The target is CoF synthetase, an archaeal protein, and the sequence used here may be just one of its domains.

Target sequence: MELLTFPLRERFITISSALYPEGISEINKVVLAIVPHDYESLTPVEDVMSICKCEKSLVFMTAARKYKMKDLGDFYLFMSAGIGRSGEHAGRTINVGVFLRRNASINAMVDMVRTITEAKCSFLMKMGITGTASDATAVGISGGKREDFMGPSTEIGKMVSREVIRTLAELLEG

The site is built mostly from loops. One stretch runs from D38 through E40 and L42 into a helix carrying P44, V45 and E46. Another covers S17 to E22, and H89, T93, A133 and S134 also contribute. The binder is a 79-residue minibinder.

Starting design: SSPLEQLKAIVAKYDLQLAQAKKSDHKGNYAILQRALDDLEALAKKNPGDPDIQEKIRNVQRAARLQQTRIKEANPDDN

Computed backbone of the complex, before any changes:
Amino acid sequence: MELLTFPLRERFITISSALYPEGISEINKVVLAIVPHDYESLTPVEDVMSICKCEKSLVFMTAARKYKMKDLGDFYLFMSAGIGRSGEHAGRTINVGVFLRRNASINAMVDMVRTITEAKCSFLMKMGITGTASDATAVGISGGKREDFMGPSTEIGKMVSREVIRTLAELLEG
Amino acid sequence: SSPLEQLKAIVAKYDLQLAQAKKSDHKGNYAILQRALDDLEALAKKNPGDPDIQEKIRNVQRAARLQQTRIKEANPDDN
């Protein structure tokens, strides 16, 4: 197991479907745990924690080695993409983390999860990729301008959607 | 023995069963994971006032359910 660490300059209140943490949590870094394709464990969190002290960390796990972290000013974007060969078993695992320099309600953070998912799926369908297993999405907020809504049609939603699509194209197409 | 030792014993038991099983035995592997989930739930019910062990049990349950989900997604005809 290899761990890659991507620090965040701020602390973010985060919701996610990532491996760790459970529930609403404050984080200040992203950790990507890269595992063999045949990795199976009933204790994957403890396996990661035995290698590092990952408190205040959002932990994604993947067998893929294609990843990118961007600081875009208004938000960080983290993405890792696991694809098979072109046209077969592609798009199996795509992890996305968006960490916004915004204030927002939990309802708006859930809207952003929808926004990220819509952008990702729209791109994958254009590539002829359907069905993704074990995807994780994370949304974090830190402070600043309050967003009451973060759906795909909002200003912040459009900004995130464009960059999710751009970054996914970079990871999948080179 | 302590709840933590009991949790470790459950993990060790089912890690061994999963390691000994053929990877192609999807129904068998799913069943092993289901028995692990049942034993974990029983342990959780025995320790309702211990938030640290509850969190550790939930983490193992989540990992087991994720493996079951992967089996179903990879083998949709294995109902």

It docks mainly through helix 3. Binder R62 hydrogen-bonds to the target backbone at S17, A18 and L19, while V60 and A63 rest on target L42. Binder Q67 lies against target E40 and bonds to the backbone of S41, and binder E73 reaches target A133. From helix 1, V11 meets target T43. All the structures and binding effects that follow are computed, and none has been measured.

## Variant 1: A21R+K22P

A21R+K22P is predicted to improve binding. Neither loop position holds a steady contact before or after, so the effect is probably indirect, perhaps through proline stiffening the loop. Neighbouring K23 gains a salt bridge to target E40, while binder E73 stops packing on target A133. Both mutations are carried forward.

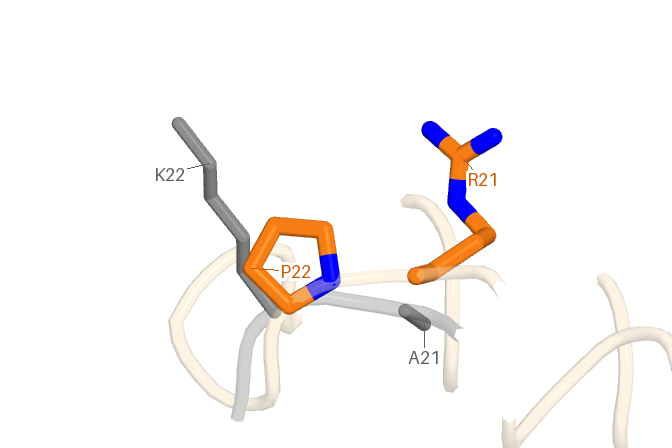
A21R+K22P, with no target residue near enough to draw; close-ups show old side chains in gray, new ones in orange and target residues in blue. Dashes in these pictures mark polar contacts in a single prediction; the discussion ignores those that don't recur across predictions.

## Variant 2: L66N+E73Q

L66N+E73Q is predicted to impair binding relative to the best design so far. On helix 3, L66 packs against target A133 and S134, a contact the polar asparagine does not keep. E73's hydrogen bond to the A133 backbone fades to a light touch with glutamine. Binder R70 replaces K23 as the partner of target E40, evidently without making up the loss. The pair is dropped.

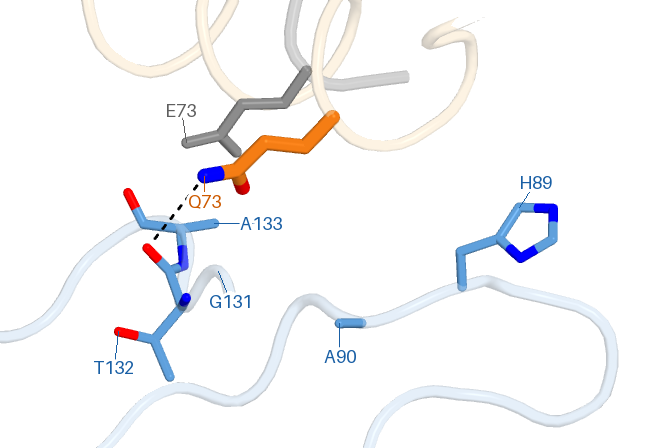
E73Q near target H89, T132 and A133.

## Variant 3: L66I+E73I

With L66I+E73I, predicted binding is greatly impaired, and no reliable pose emerges. Isoleucine keeps position 66 hydrophobic but branches close to the backbone, so it may fit target A133 and S134 poorly. At 73, its side chain cannot hydrogen-bond. Either change could be responsible.

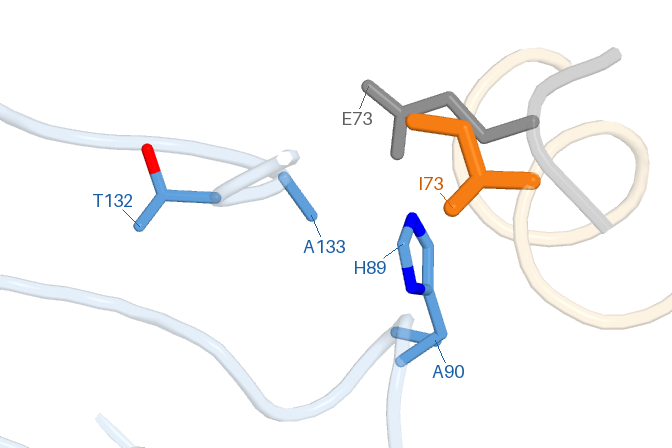
E73I near target H89, T132 and A133.

## Variant 4: Q67K+E73I

Q67K+E73I is predicted to impair binding severely. The binder cannot be placed with confidence. Lysine might suit target E40, but it replaces a glutamine that bonds to the S41 backbone. E73I also appears in the previous variant, so this is no clean test of lysine.

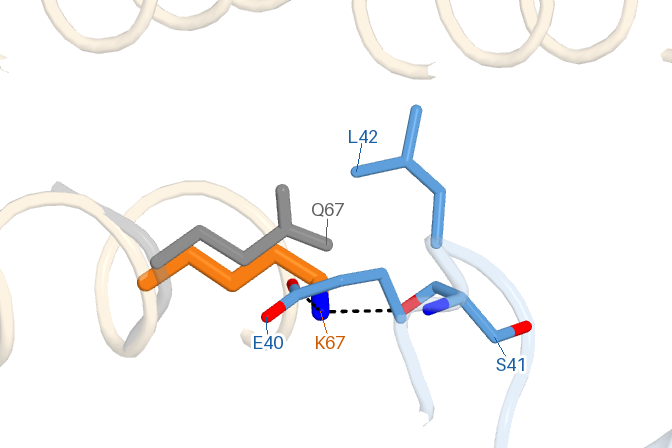
Q67K beside target E40, S41 and L42.

## Variant 5: L18E+R70M

For L18E+R70M, the prediction is a large impairment, with the docking left uncertain. Binder L18, on helix 1, only grazes target L42, and binder R70 only grazes target A90 and S134. Such light contacts explain little, though both mutations make the binder more negative against an acidic site.

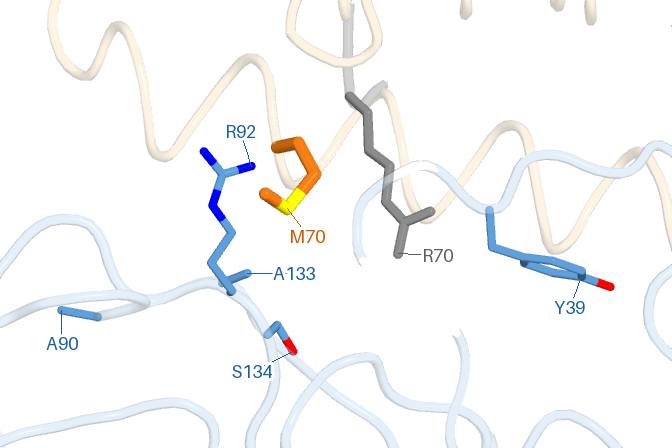
R70M near target A90, R92 and S134.

## Variant 6: N59D+Q67S

N59D+Q67S is predicted to impair binding. Like N59, the aspartate packs on target V45. It adds backbone hydrogen bonds to V45 and E46, but puts a negative charge near E46. The short serine at 67 loses the bond to target S41 and hardly reaches E40. The binder shifts, picking up other contacts but losing those of V11 with target T43, K23 with E40 and R62 with A18.

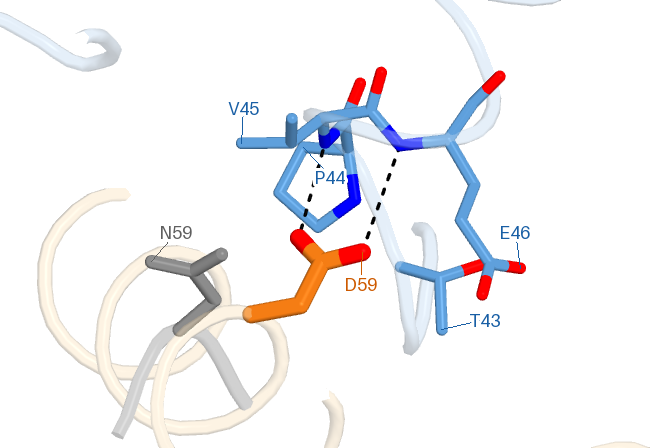
N59D beside target T43, V45 and E46.

## Variant 7: D15Y+R62T

D15Y+R62T brings a large predicted impairment of binding and no dependable pose. In the best design so far, R62 bonds to the target A18 backbone and pairs with target E22, and threonine has neither its reach nor its charge. That seems the likelier cause, although tyrosine adds bulk on helix 1, where D15 brushes target L42.

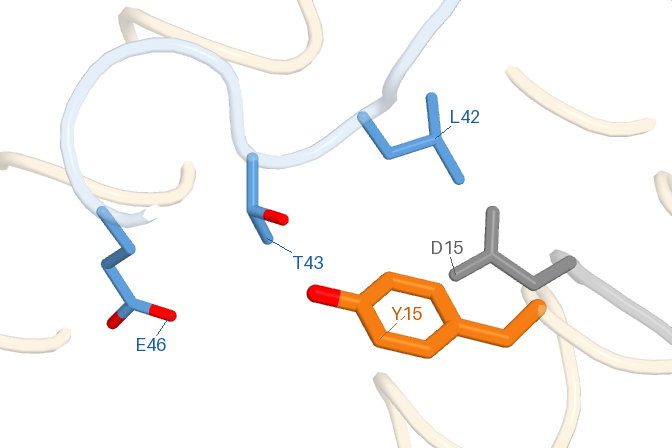
D15Y near target L42, T43 and E46, with the variant laid onto the earlier pose.

## Variant 8: D15S+Q67R

D15S+Q67R is predicted to improve binding. Arginine gives up glutamine's bond to target S41, but still lies along E40 and now forms a salt bridge with it, displacing binder K23. Binder R58 also gains a salt bridge, to target E22. Serine at 15 brushes target L42 as aspartate did, and removes a negative charge. Better charge matching plausibly explains the gain, and both mutations are kept.

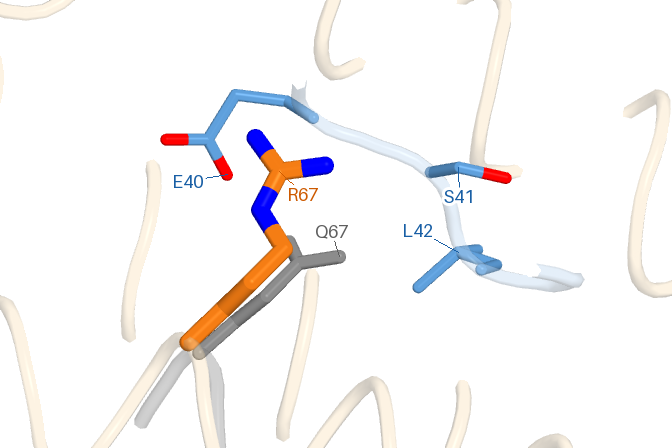
Q67R beside target E40, S41 and L42.

## Variant 9: R67L+A74R

R67L+A74R is predicted to impair binding greatly, and the modelled placement becomes unreliable. Leucine cannot supply R67's salt bridge to target E40. Farther along helix 3, arginine adds bulk where A74 just touches target H89, which may also cost something.

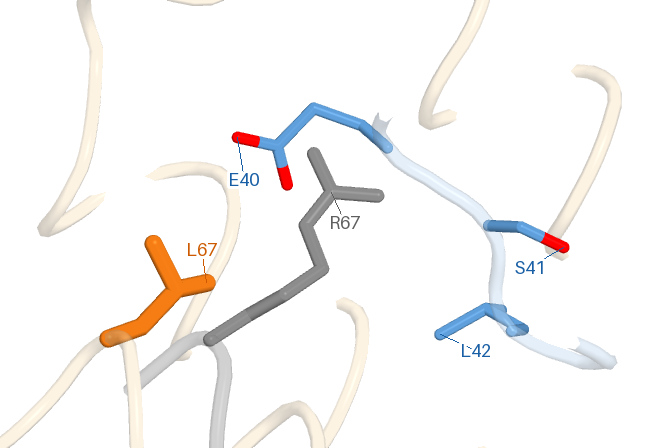
R67L beside target E40, S41 and L42, with the variant laid onto the earlier pose.

## Variant 10: R58F+R67E

Binding is predicted to be badly impaired by R58F+R67E. Phenylalanine loses R58's packing and salt bridge with target E22. Glutamate at 67 still packs on target E40, but now sets like charges together. Binder K23 returns to E40, while N59 and V60 come away from target V45 and L42. Losing the charge pairs seems to loosen the hydrophobic centre as well.

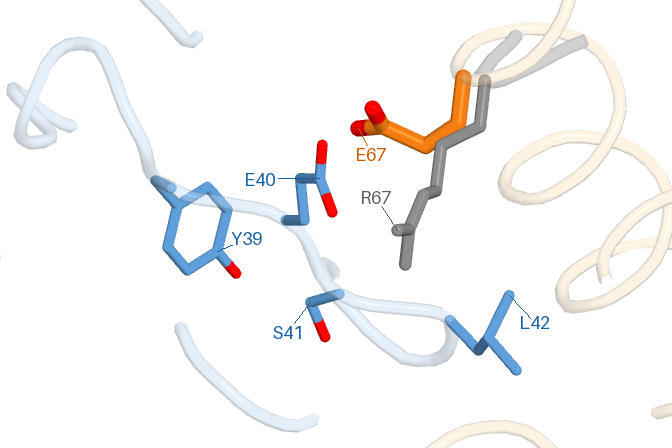
R67E beside target Y39, E40 and L42.

## Variant 11: K23Q+R67S

K23Q+R67S is predicted to impair binding sharply, leaving no trustworthy pose. Serine cannot replace R67's salt bridge to target E40. Binder K23, which bonds to the backbone of target D38, has paired with E40 in other variants, so this pair removes a possible substitute too.

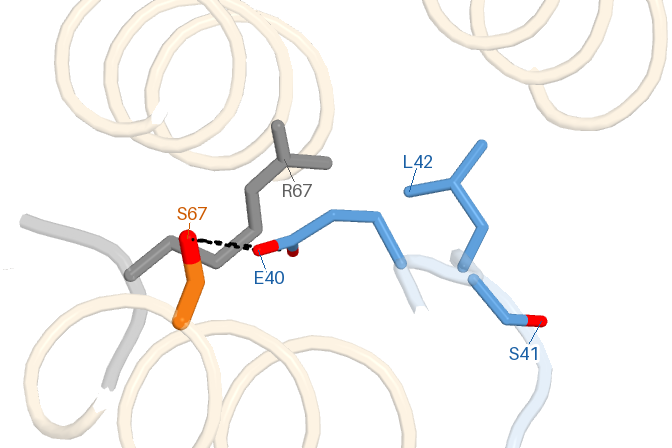
R67S beside target E40, S41 and L42.

## Variant 12: S15N+A63G

The prediction for S15N+A63G is strongly impaired binding, with no settled docking. Binder S15 is marginal to the interface, but A63 packs on target L42 and P44. Glycine removes that methyl group and tends to destabilize helices, making it the likelier cause.

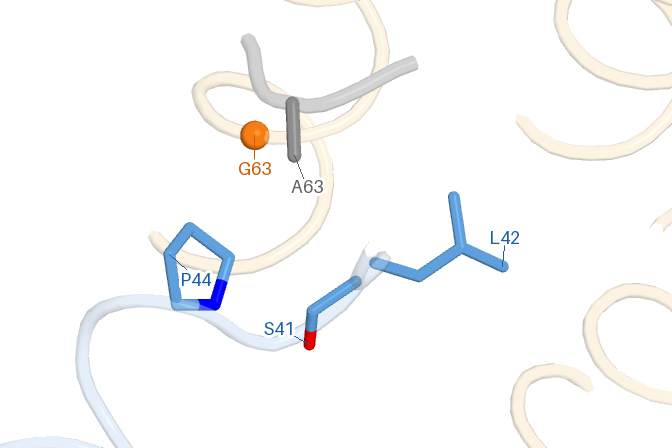
A63G beside target S41, L42 and P44.

## Variant 13: K23Y+K56M

K23Y+K56M is also predicted to impair binding greatly, and its pose is uncertain. Loop residue K23 bonds to the target D38 backbone, and K56 on helix 3 skims target E46. Both lysines lie near acidic residues, so the lost charge may matter more than these modest contacts suggest.

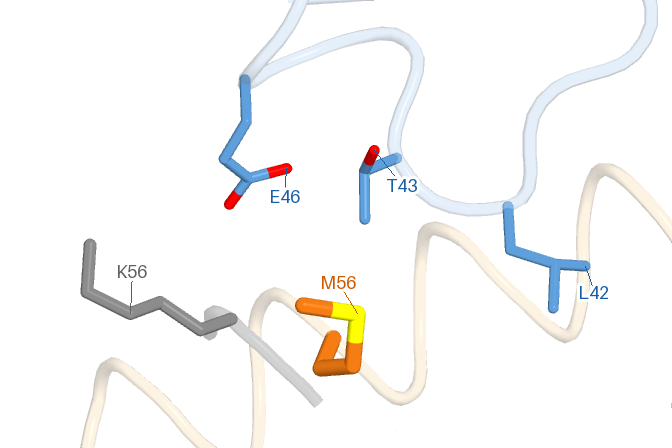
K56M near target L42, T43 and E46, with the variant laid onto the earlier pose.

## Variant 14: E55D+N59D

E55D+N59D leaves predicted binding essentially unchanged. Shortening binder E55 loses only a faint touch on target Y20, and D59 packs on target V45 as asparagine does. This tolerance hints that Q67S was the costlier mutation in variant 6, though the background differs. The pair is not kept.

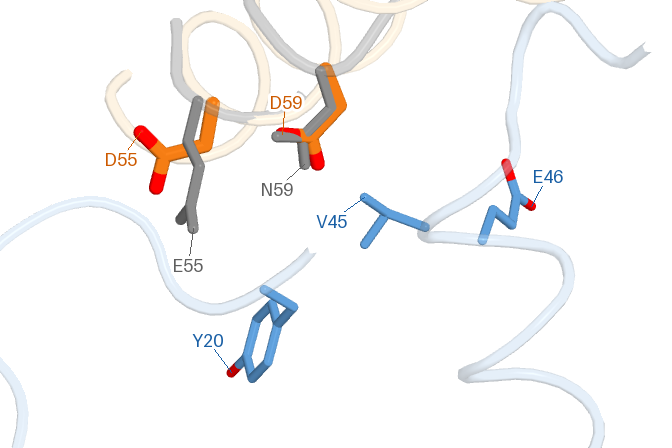
E55D+N59D near target Y20, V45 and E46.

## Variant 15: N59Q+R65S

N59Q+R65S is predicted to improve binding. The longer glutamine still packs on target V45, and position 65 on helix 3 has no steady contact with either side chain. The contacts do not explain the gain or show which mutation supplies it. Both are carried forward.

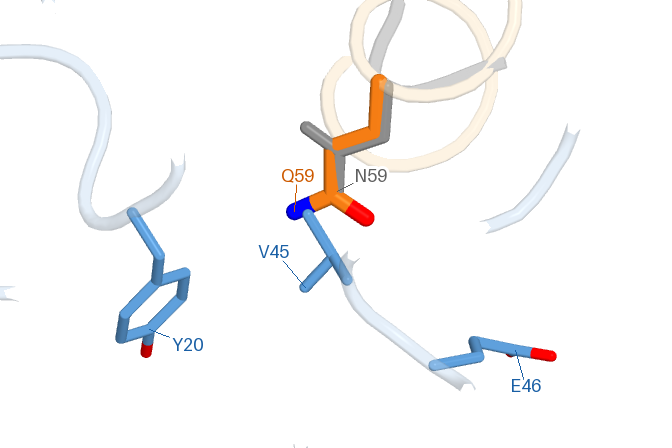
N59Q near target Y20, V45 and E46.

## Variant 16: R67M+T69A

R67M+T69A is predicted to impair binding heavily. No convincing pose is found. Methionine is long and flexible like arginine, but has no charge to offer target E40. Binder T69 only skims target A133, so its replacement looks less important.

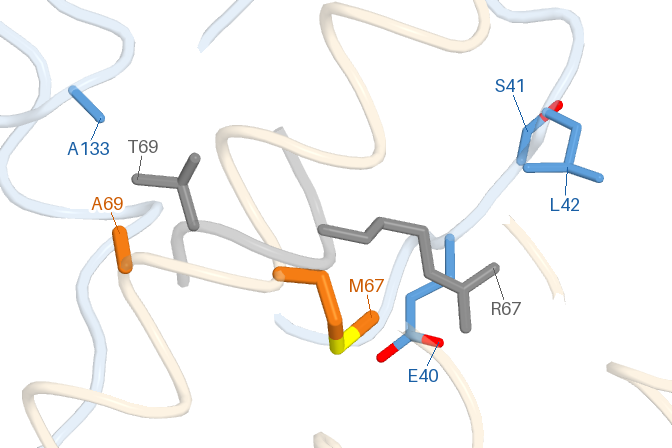
R67M+T69A near target E40, L42 and A133, with the variant laid onto the earlier pose.

## Variant 17: R67M+K72R

R67M+K72R gives another large predicted impairment, again without reliable docking. K72R conserves charge at a binder position with no steady contact, which points to the loss of R67's salt bridge with target E40.

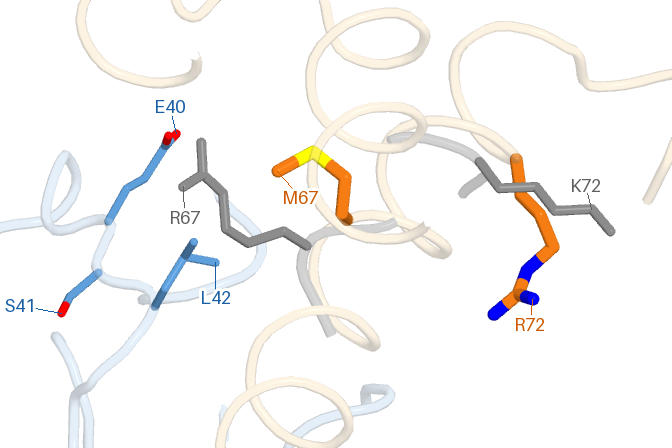
R67M+K72R, with target E40, S41 and L42 drawn and the variant laid onto the earlier pose.

## Variant 18: S2T+R67M

S2T+R67M is predicted to impair binding greatly. Position 2, at the binder's N-terminus, makes no steady contact either way. M67 packs on target E40 without a salt bridge, and the binder shifts. New contacts form with target D38 and L42, but V11 leaves target T43, R62 leaves A18 and A63 leaves L42. With R67M faring alike beside three different partners, packing on E40 appears insufficient.

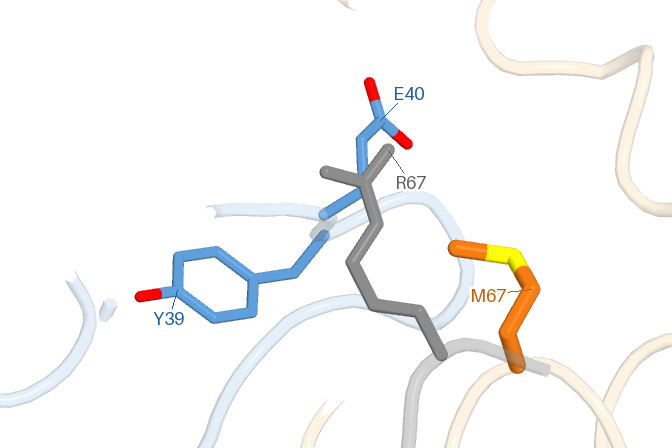
R67M beside target Y39 and E40, with the old binder laid onto the new pose.

## What the target wants

The best design overall is variant 15, which carries D15S+A21R+K22P+N59Q+R65S+Q67R. It is predicted to bind far better than the start, with a confidently modelled interface.

Final design: SSPLEQLKAIVAKYSLQLAQRPKSDHKGNYAILQRALDDLEALAKKNPGDPDIQEKIRQVQRAASLRQTRIKEANPDDN

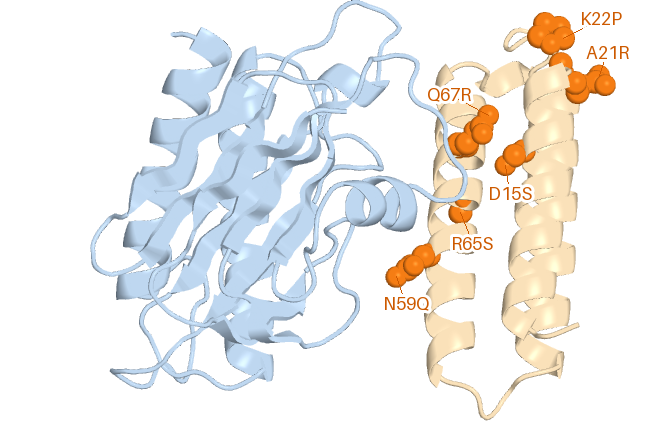
The final complex, with the target pale blue, the binder pale orange and side chains that differ from the start as orange spheres.

The predictions favor a helix with a compact nonpolar centre and arginines on either side. The best-supported choice is binder R67, which both packs and pairs with target E40. Binder R58 does the same at target E22, while R62 hydrogen-bonds to the S17 and A18 backbone and R70 to S134.

The nonpolar contacts come from binder V60 on target L42, A63 on L42 and P44, L66 on A133 and S134, and V11 on T43. Binder position 59 packs on target V45 and accepts several polar side chains, with glutamine in the best design.

The predictions argue against replacing R67 with a neutral or acidic residue, removing positive charges near the target's acidic residues, putting glycine at 63, or changing L66 and E73 together. Since every variant pairs two mutations, these preferences for individual positions remain inferences.